The target is YceD, the large ribosomal RNA subunit accumulation protein, from Gammaproteobacteria.

Target sequence: MAIGQLPKTFDPRKLARQGRQYQGSLVLSQFDRLVGSLVDDKGEVQVDLSFSLSEDNRVVLEGHVEAELSMICQRCLEVAKLPVRADLHLMGVLTDEQAKALPENFEPLMFGDEPVELLPILEEELILALPLVAYHPPEDCSAQRYYTTESEDEAQAAAVEAEKERKNSNPFSVLAKLKTDTTIQES

Starting minibinder sequence: GIEISISIQRRRRRGRSIVEANANVRIERRGRVVELDIQLRRRGVTEREALAAVILQILRFIRRHQ

None of these binders has been made or assayed, and every structure and binding outcome is a prediction.

The first round puts leucine in place of the binder's Arg63, and the result is a poorer predicted binder than the starting design. From the binder's helix, the arginine forms a hydrogen bond with the target's Ser151 and a salt bridge with Glu154. Leucine can form neither and finds no lasting partner. The pose shifts, and the binder's Arg48 and Leu51 also lose contacts, so these polar links may help hold the helix in position.

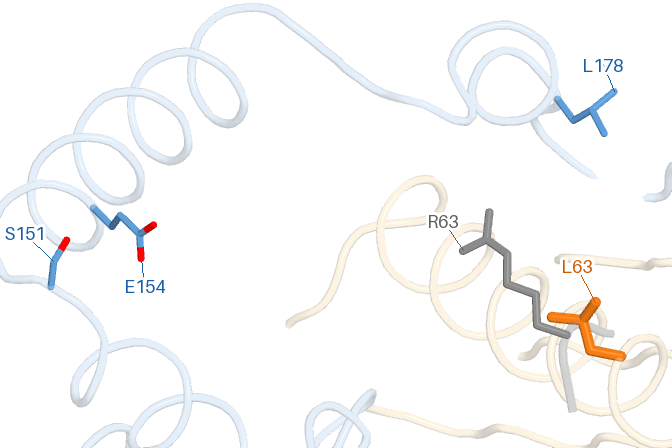
Leucine in place of Arg63 near the target's Ser151, Glu154 and Leu178, with the old side chain gray, the new one orange and target residues blue. Throughout, dashed lines are the polar contacts of just the one model drawn; some don't hold up in repeat predictions, and the text doesn't count them.

Histidine in place of Glu3, in the binder's first strand, is expected to hurt. The glutamate only grazes the target's Thr183, yet with histidine the complex cannot be modelled with confidence. So faint a contact does not explain the loss.

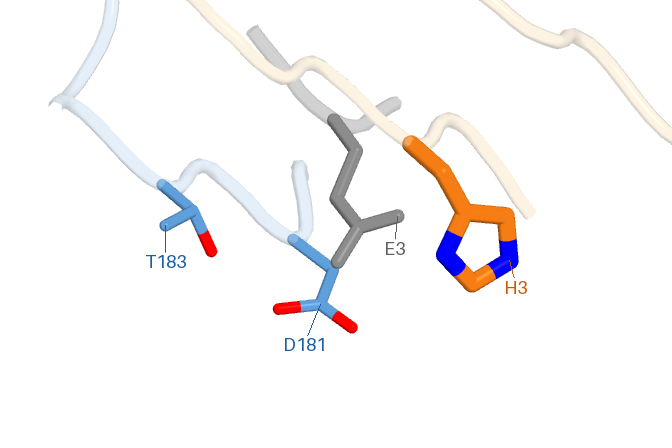
Histidine in place of Glu3, with the target's Asp181 and Thr183.

Next door, serine in place of the binder's Ile4 is predicted to be harmful. Isoleucine rests against the target's Leu175 while its backbone pairs with Thr183 and Gln185. Serine instead hydrogen-bonds to Thr180 and pairs with Asp181, so the strand slips along the target's tail. The pose moves, and the binder's Arg48 and Leu51 again lose contacts. A small polar residue may be too little to keep the strand in register.

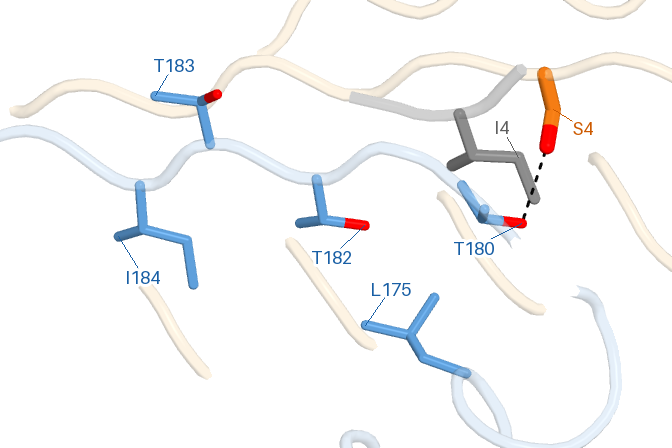
Serine in place of Ile4, with the target's Leu175, Thr180, Thr182, Thr183 and Ile184.

The next round combines alanine in place of Glu47 with leucine in place of Ala53, both in the binder's helix, and gives a much poorer predicted binder. Glu47 has no stable partner on the target, whereas Ala53 lies against the target's Leu132. The edited design has no reliable modelled pose. Leucine may crowd a close fit, but the two edits cannot be judged separately.

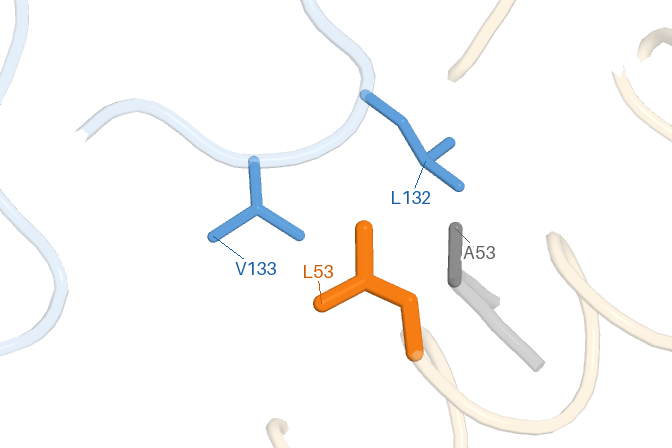
Leucine in place of Ala53, with the target's Leu132 and Val133.

Tryptophan in place of the binder's Ile58 is predicted to be harmless, though no improvement, and is not kept. Both side chains reach from the helix to the target's Leu175. There appears to be room for the large ring, but it gains no new partner.

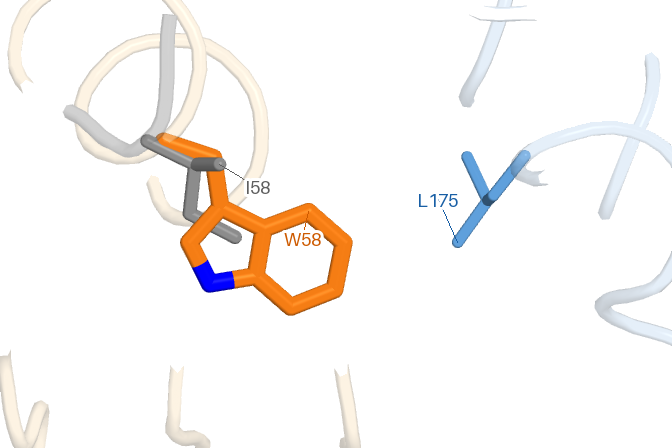
Tryptophan in place of Ile58, with the target's Leu175.

With glycine in place of Ala50, the design is a poorer predicted binder. Either residue merely brushes the target's Leu132, so the contacts offer no explanation. Glycine's flexibility may destabilize the binder's helix.

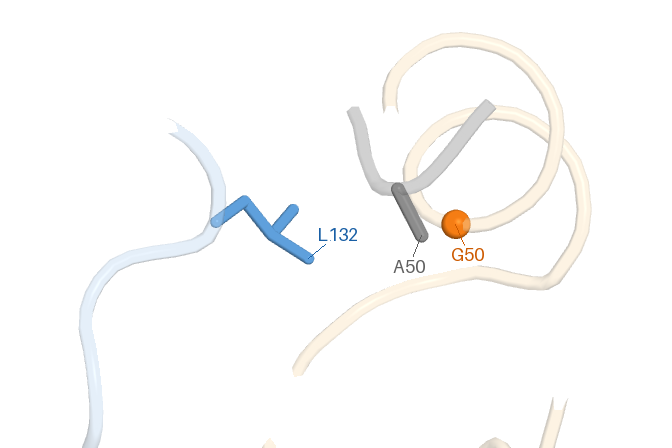
Glycine in place of Ala50, with the target's Leu132.

Phenylalanine in place of the binder's Leu59 is expected to make little difference and is set aside. Like leucine, it lies against the target's Glu154, Ala155 and Leu175, while trading Val174 for Leu178. This part of the helix seems to accept either hydrophobic shape.

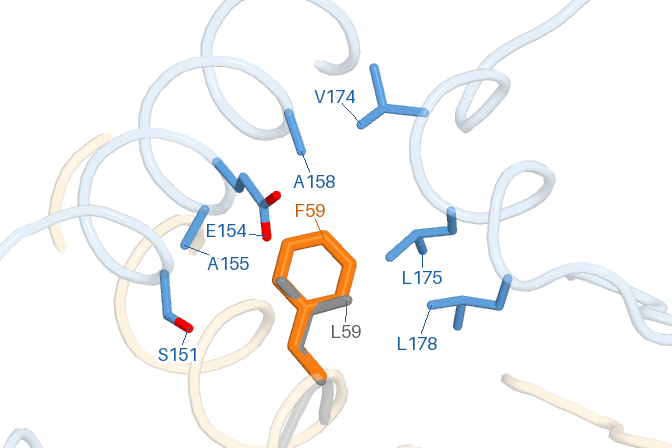
Phenylalanine in place of Leu59, with the target's Ser151, Glu154, Ala155, Ala158, Val174, Leu175 and Leu178.

Glutamine in place of Leu56, also in the binder's helix, is predicted to be neutral, and the starting design remains the best design so far. Glutamine keeps the contacts with the target's Ser151 and Glu152, loses Val133 and hydrogen-bonds to Tyr135. The polar gain plausibly offsets the hydrophobic loss.

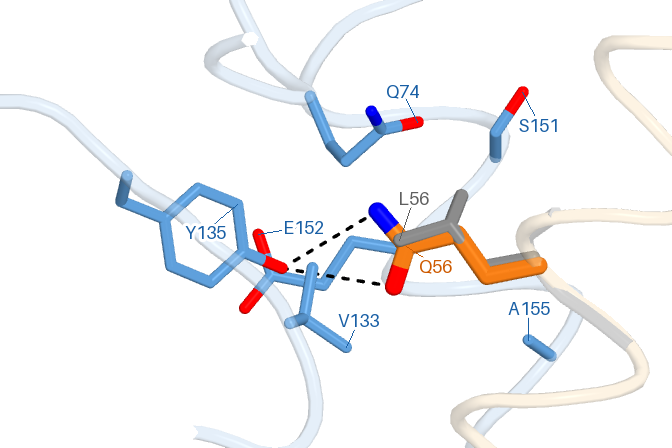
Glutamine in place of Leu56, with the target's Gln74, Val133, Tyr135, Ser151, Glu152 and Ala155.

Valine in place of the binder's Ile4 leaves predicted binding about level and is not adopted. It holds neither the contact with the target's Leu175 nor the backbone pairing, so those interactions appear dispensable. Unlike serine, valine retains a branched, hydrophobic side chain that favors strands, which may matter more.

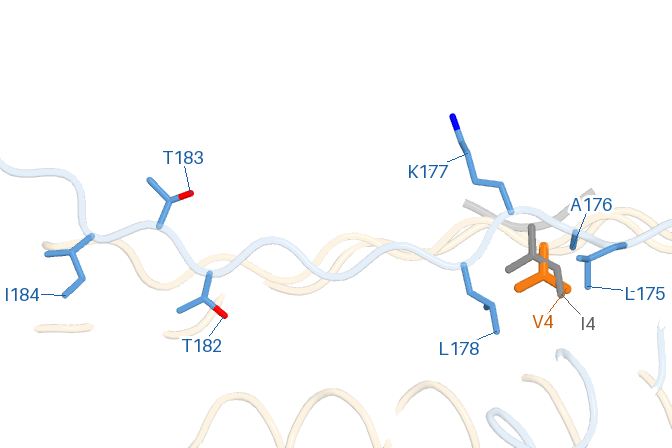
Valine in place of Ile4, with the target's Leu175, Ala176, Lys177, Leu178, Thr182, Thr183 and Ile184.

Phenylalanine in place of Ala52, in the binder's helix, gives a better predicted binder, which becomes the best design so far. Alanine scarcely reaches the target's Ala155, Gln156 and Ala159. The ring settles against Val133, Glu152, Ala155 and Gln156, and the binder's Leu56 gains contact with Ala155. The likely benefit is that it fills unused space between a target loop and helix, burying nonpolar surface that includes the carbon stems of polar side chains.

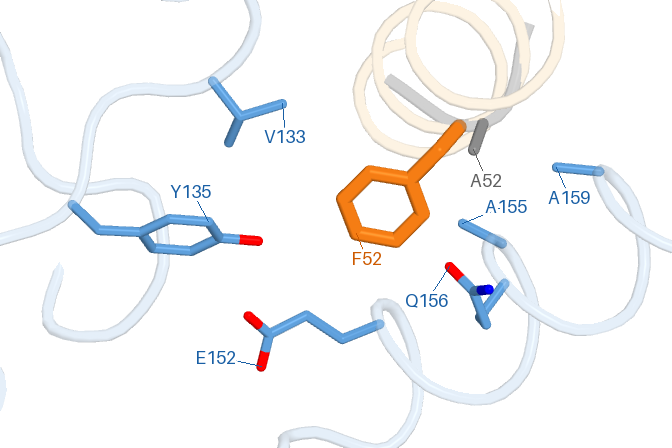
Phenylalanine in place of Ala52, with the target's Val133, Tyr135, Glu152, Ala155, Gln156 and Ala159.

On that design, leucine in place of Ile6 together with glutamine in place of Arg60 is expected to help, and both edits are carried forward. In the binder's first strand, position 6 gives up the target's Phe172 and its pairing with Gln185, and only skims Leu175. In the helix, arginine's hydrogen bond to the target's Gln74 gives way to glutamine's bonds with the Gln74 backbone and Ser151, plus contact with Leu77. Glutamine's amide can both donate and accept hydrogen bonds, which may suit this site, but neither edit is tested alone. Elsewhere, the binder's Ile8 and Leu56 gain contacts while Arg42 and Arg43 lose some.

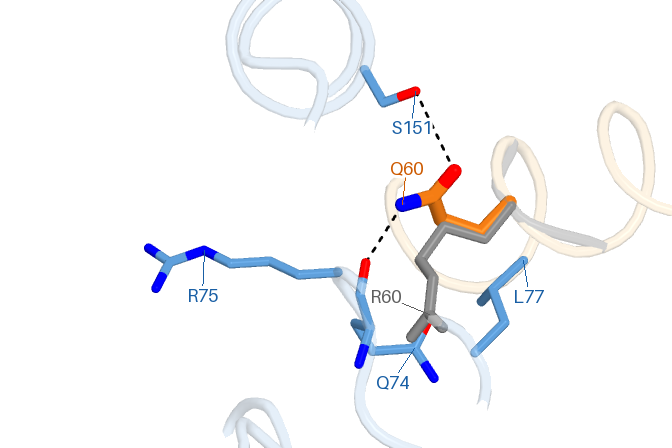
Glutamine in place of Arg60, with the old binder overlaid on the new pose and the target's Gln74, Arg75, Leu77 and Ser151 drawn.

Placing phenylalanine in place of both Ile4 and Leu6 in the binder's first strand is predicted to be very harmful. Position 4 moves from the target's Leu178 to Phe172, and position 6 loses its slight hold on Leu175. The pose shifts, separating the binder's Ile8 from the target's Arg166, and its Arg48 from Val160 and Glu163. The paired rings may be too bulky, though either could be responsible.

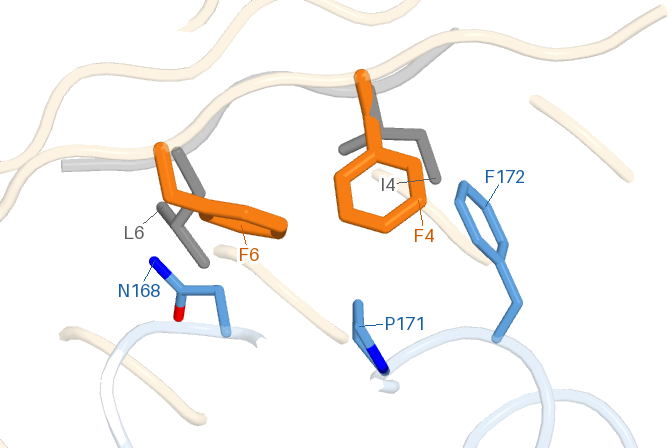
Phenylalanine in place of Ile4 and Leu6, with the old binder overlaid on the new pose and the target's Asn168, Pro171 and Phe172 drawn.

Isoleucine in place of Arg14, in a binder loop, is expected neither to help nor to hurt, and arginine stays. Contact with the target's Pro108 is exchanged for contact with Ala99, apparently an even trade.

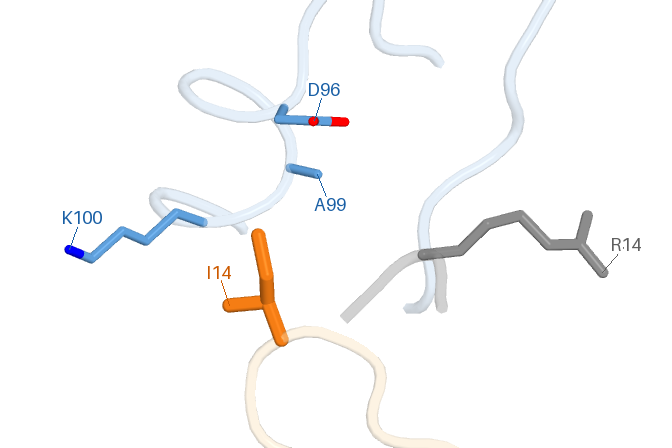
Isoleucine in place of Arg14, with the old binder overlaid on the new pose and the target's Asp96, Ala99 and Lys100 drawn.

Lysine in place of Arg42, in the binder's third strand, is predicted to be helpful and joins the best design so far. Arginine touches the target's Leu130 and hydrogen-bonds to the backbone of Leu130 and Pro131. Lysine bonds to the backbone of Leu128 and Leu130 and lies along Leu128, suggesting that its compact charged tip fits these carbonyl oxygens better. The binder's Arg14 also gains a salt bridge with the target's Asp96, and its Arg16 a hydrogen bond to the Phe106 backbone, which may contribute.

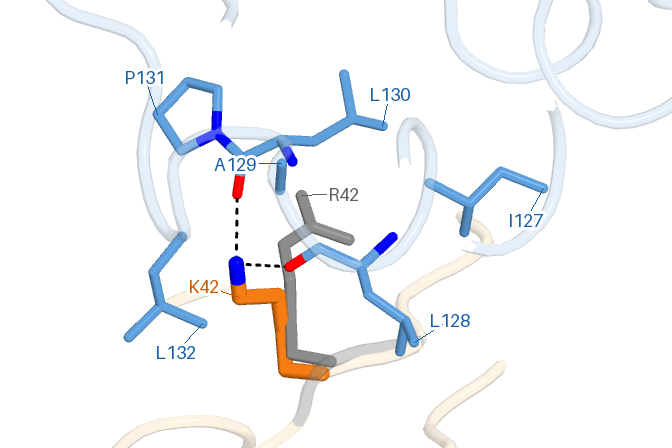
Lysine in place of Arg42, with the target's Ile127, Leu128, Ala129, Leu130, Pro131 and Leu132.

Tryptophan in place of Lys42 makes a far poorer predicted binder and is discarded. The ring leans on the target's Leu132 but loses the backbone hydrogen bonds. The binder's Leu40 loses Leu132, and its Arg14 loses Asp96. Although this target stretch is hydrophobic, its backbone seems to call for a flexible, positively charged donor such as lysine or arginine.

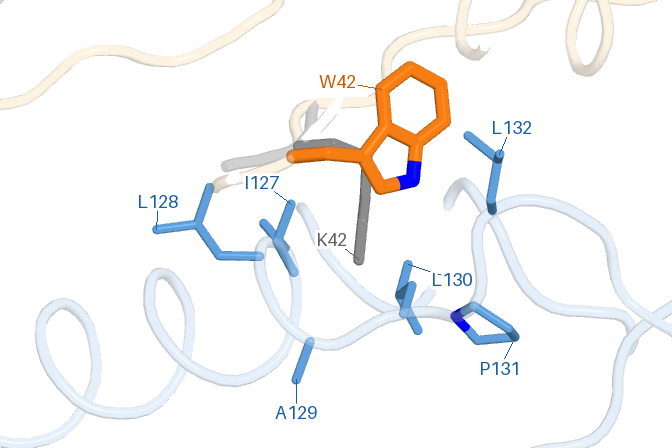
Tryptophan in place of Lys42, with the target's Ile127, Leu128, Ala129, Leu130, Pro131 and Leu132.

The best design overall carries Leu6, Lys42, Phe52 and Gln60. It is a far better predicted binder than the start, with a confidently modelled interface.

Its sequence: GIEISLSIQRRRRRGRSIVEANANVRIERRGRVVELDIQLRKRGVTEREALFAVILQILQFIRRHQ

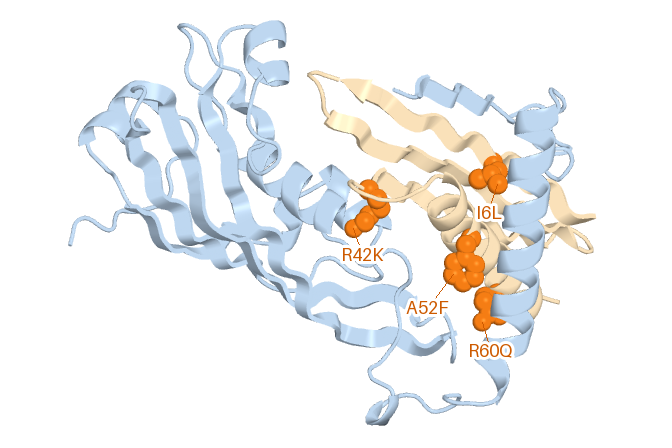
The whole final complex, with the target pale blue, the binder pale orange and side chains that differ from the start as orange spheres.

The predictions favor a binder helix with a hydrophobic face, formed by Leu51, Phe52, Ile55, Leu56 and Leu59, against the target helix from Ser151 to Ala162. An aromatic ring suits position 52, while 56 tolerates glutamine and 59 phenylalanine. Polar residues flank this face: Arg48 pairs with the target's Glu163, and Gln60 and Arg63 hydrogen-bond to its Ser151. At position 42, lysine is preferred for reaching the backbone of the target's Leu128 and Leu130. The modelled interface also sets the binder's Leu40, Val45 and Ala53 around the target's Leu132, and its arginines 14, 16, 41 and 43 against the target's acidic Asp96, Glu107, Glu124 and Glu125.

In the binder, the predictions disfavor tryptophan at 42, leucine at 63, glycine at 50, histidine at 3 and serine at 4. They weigh heavily against paired phenylalanines at 4 and 6, and against leucine at 53 combined with alanine at 47.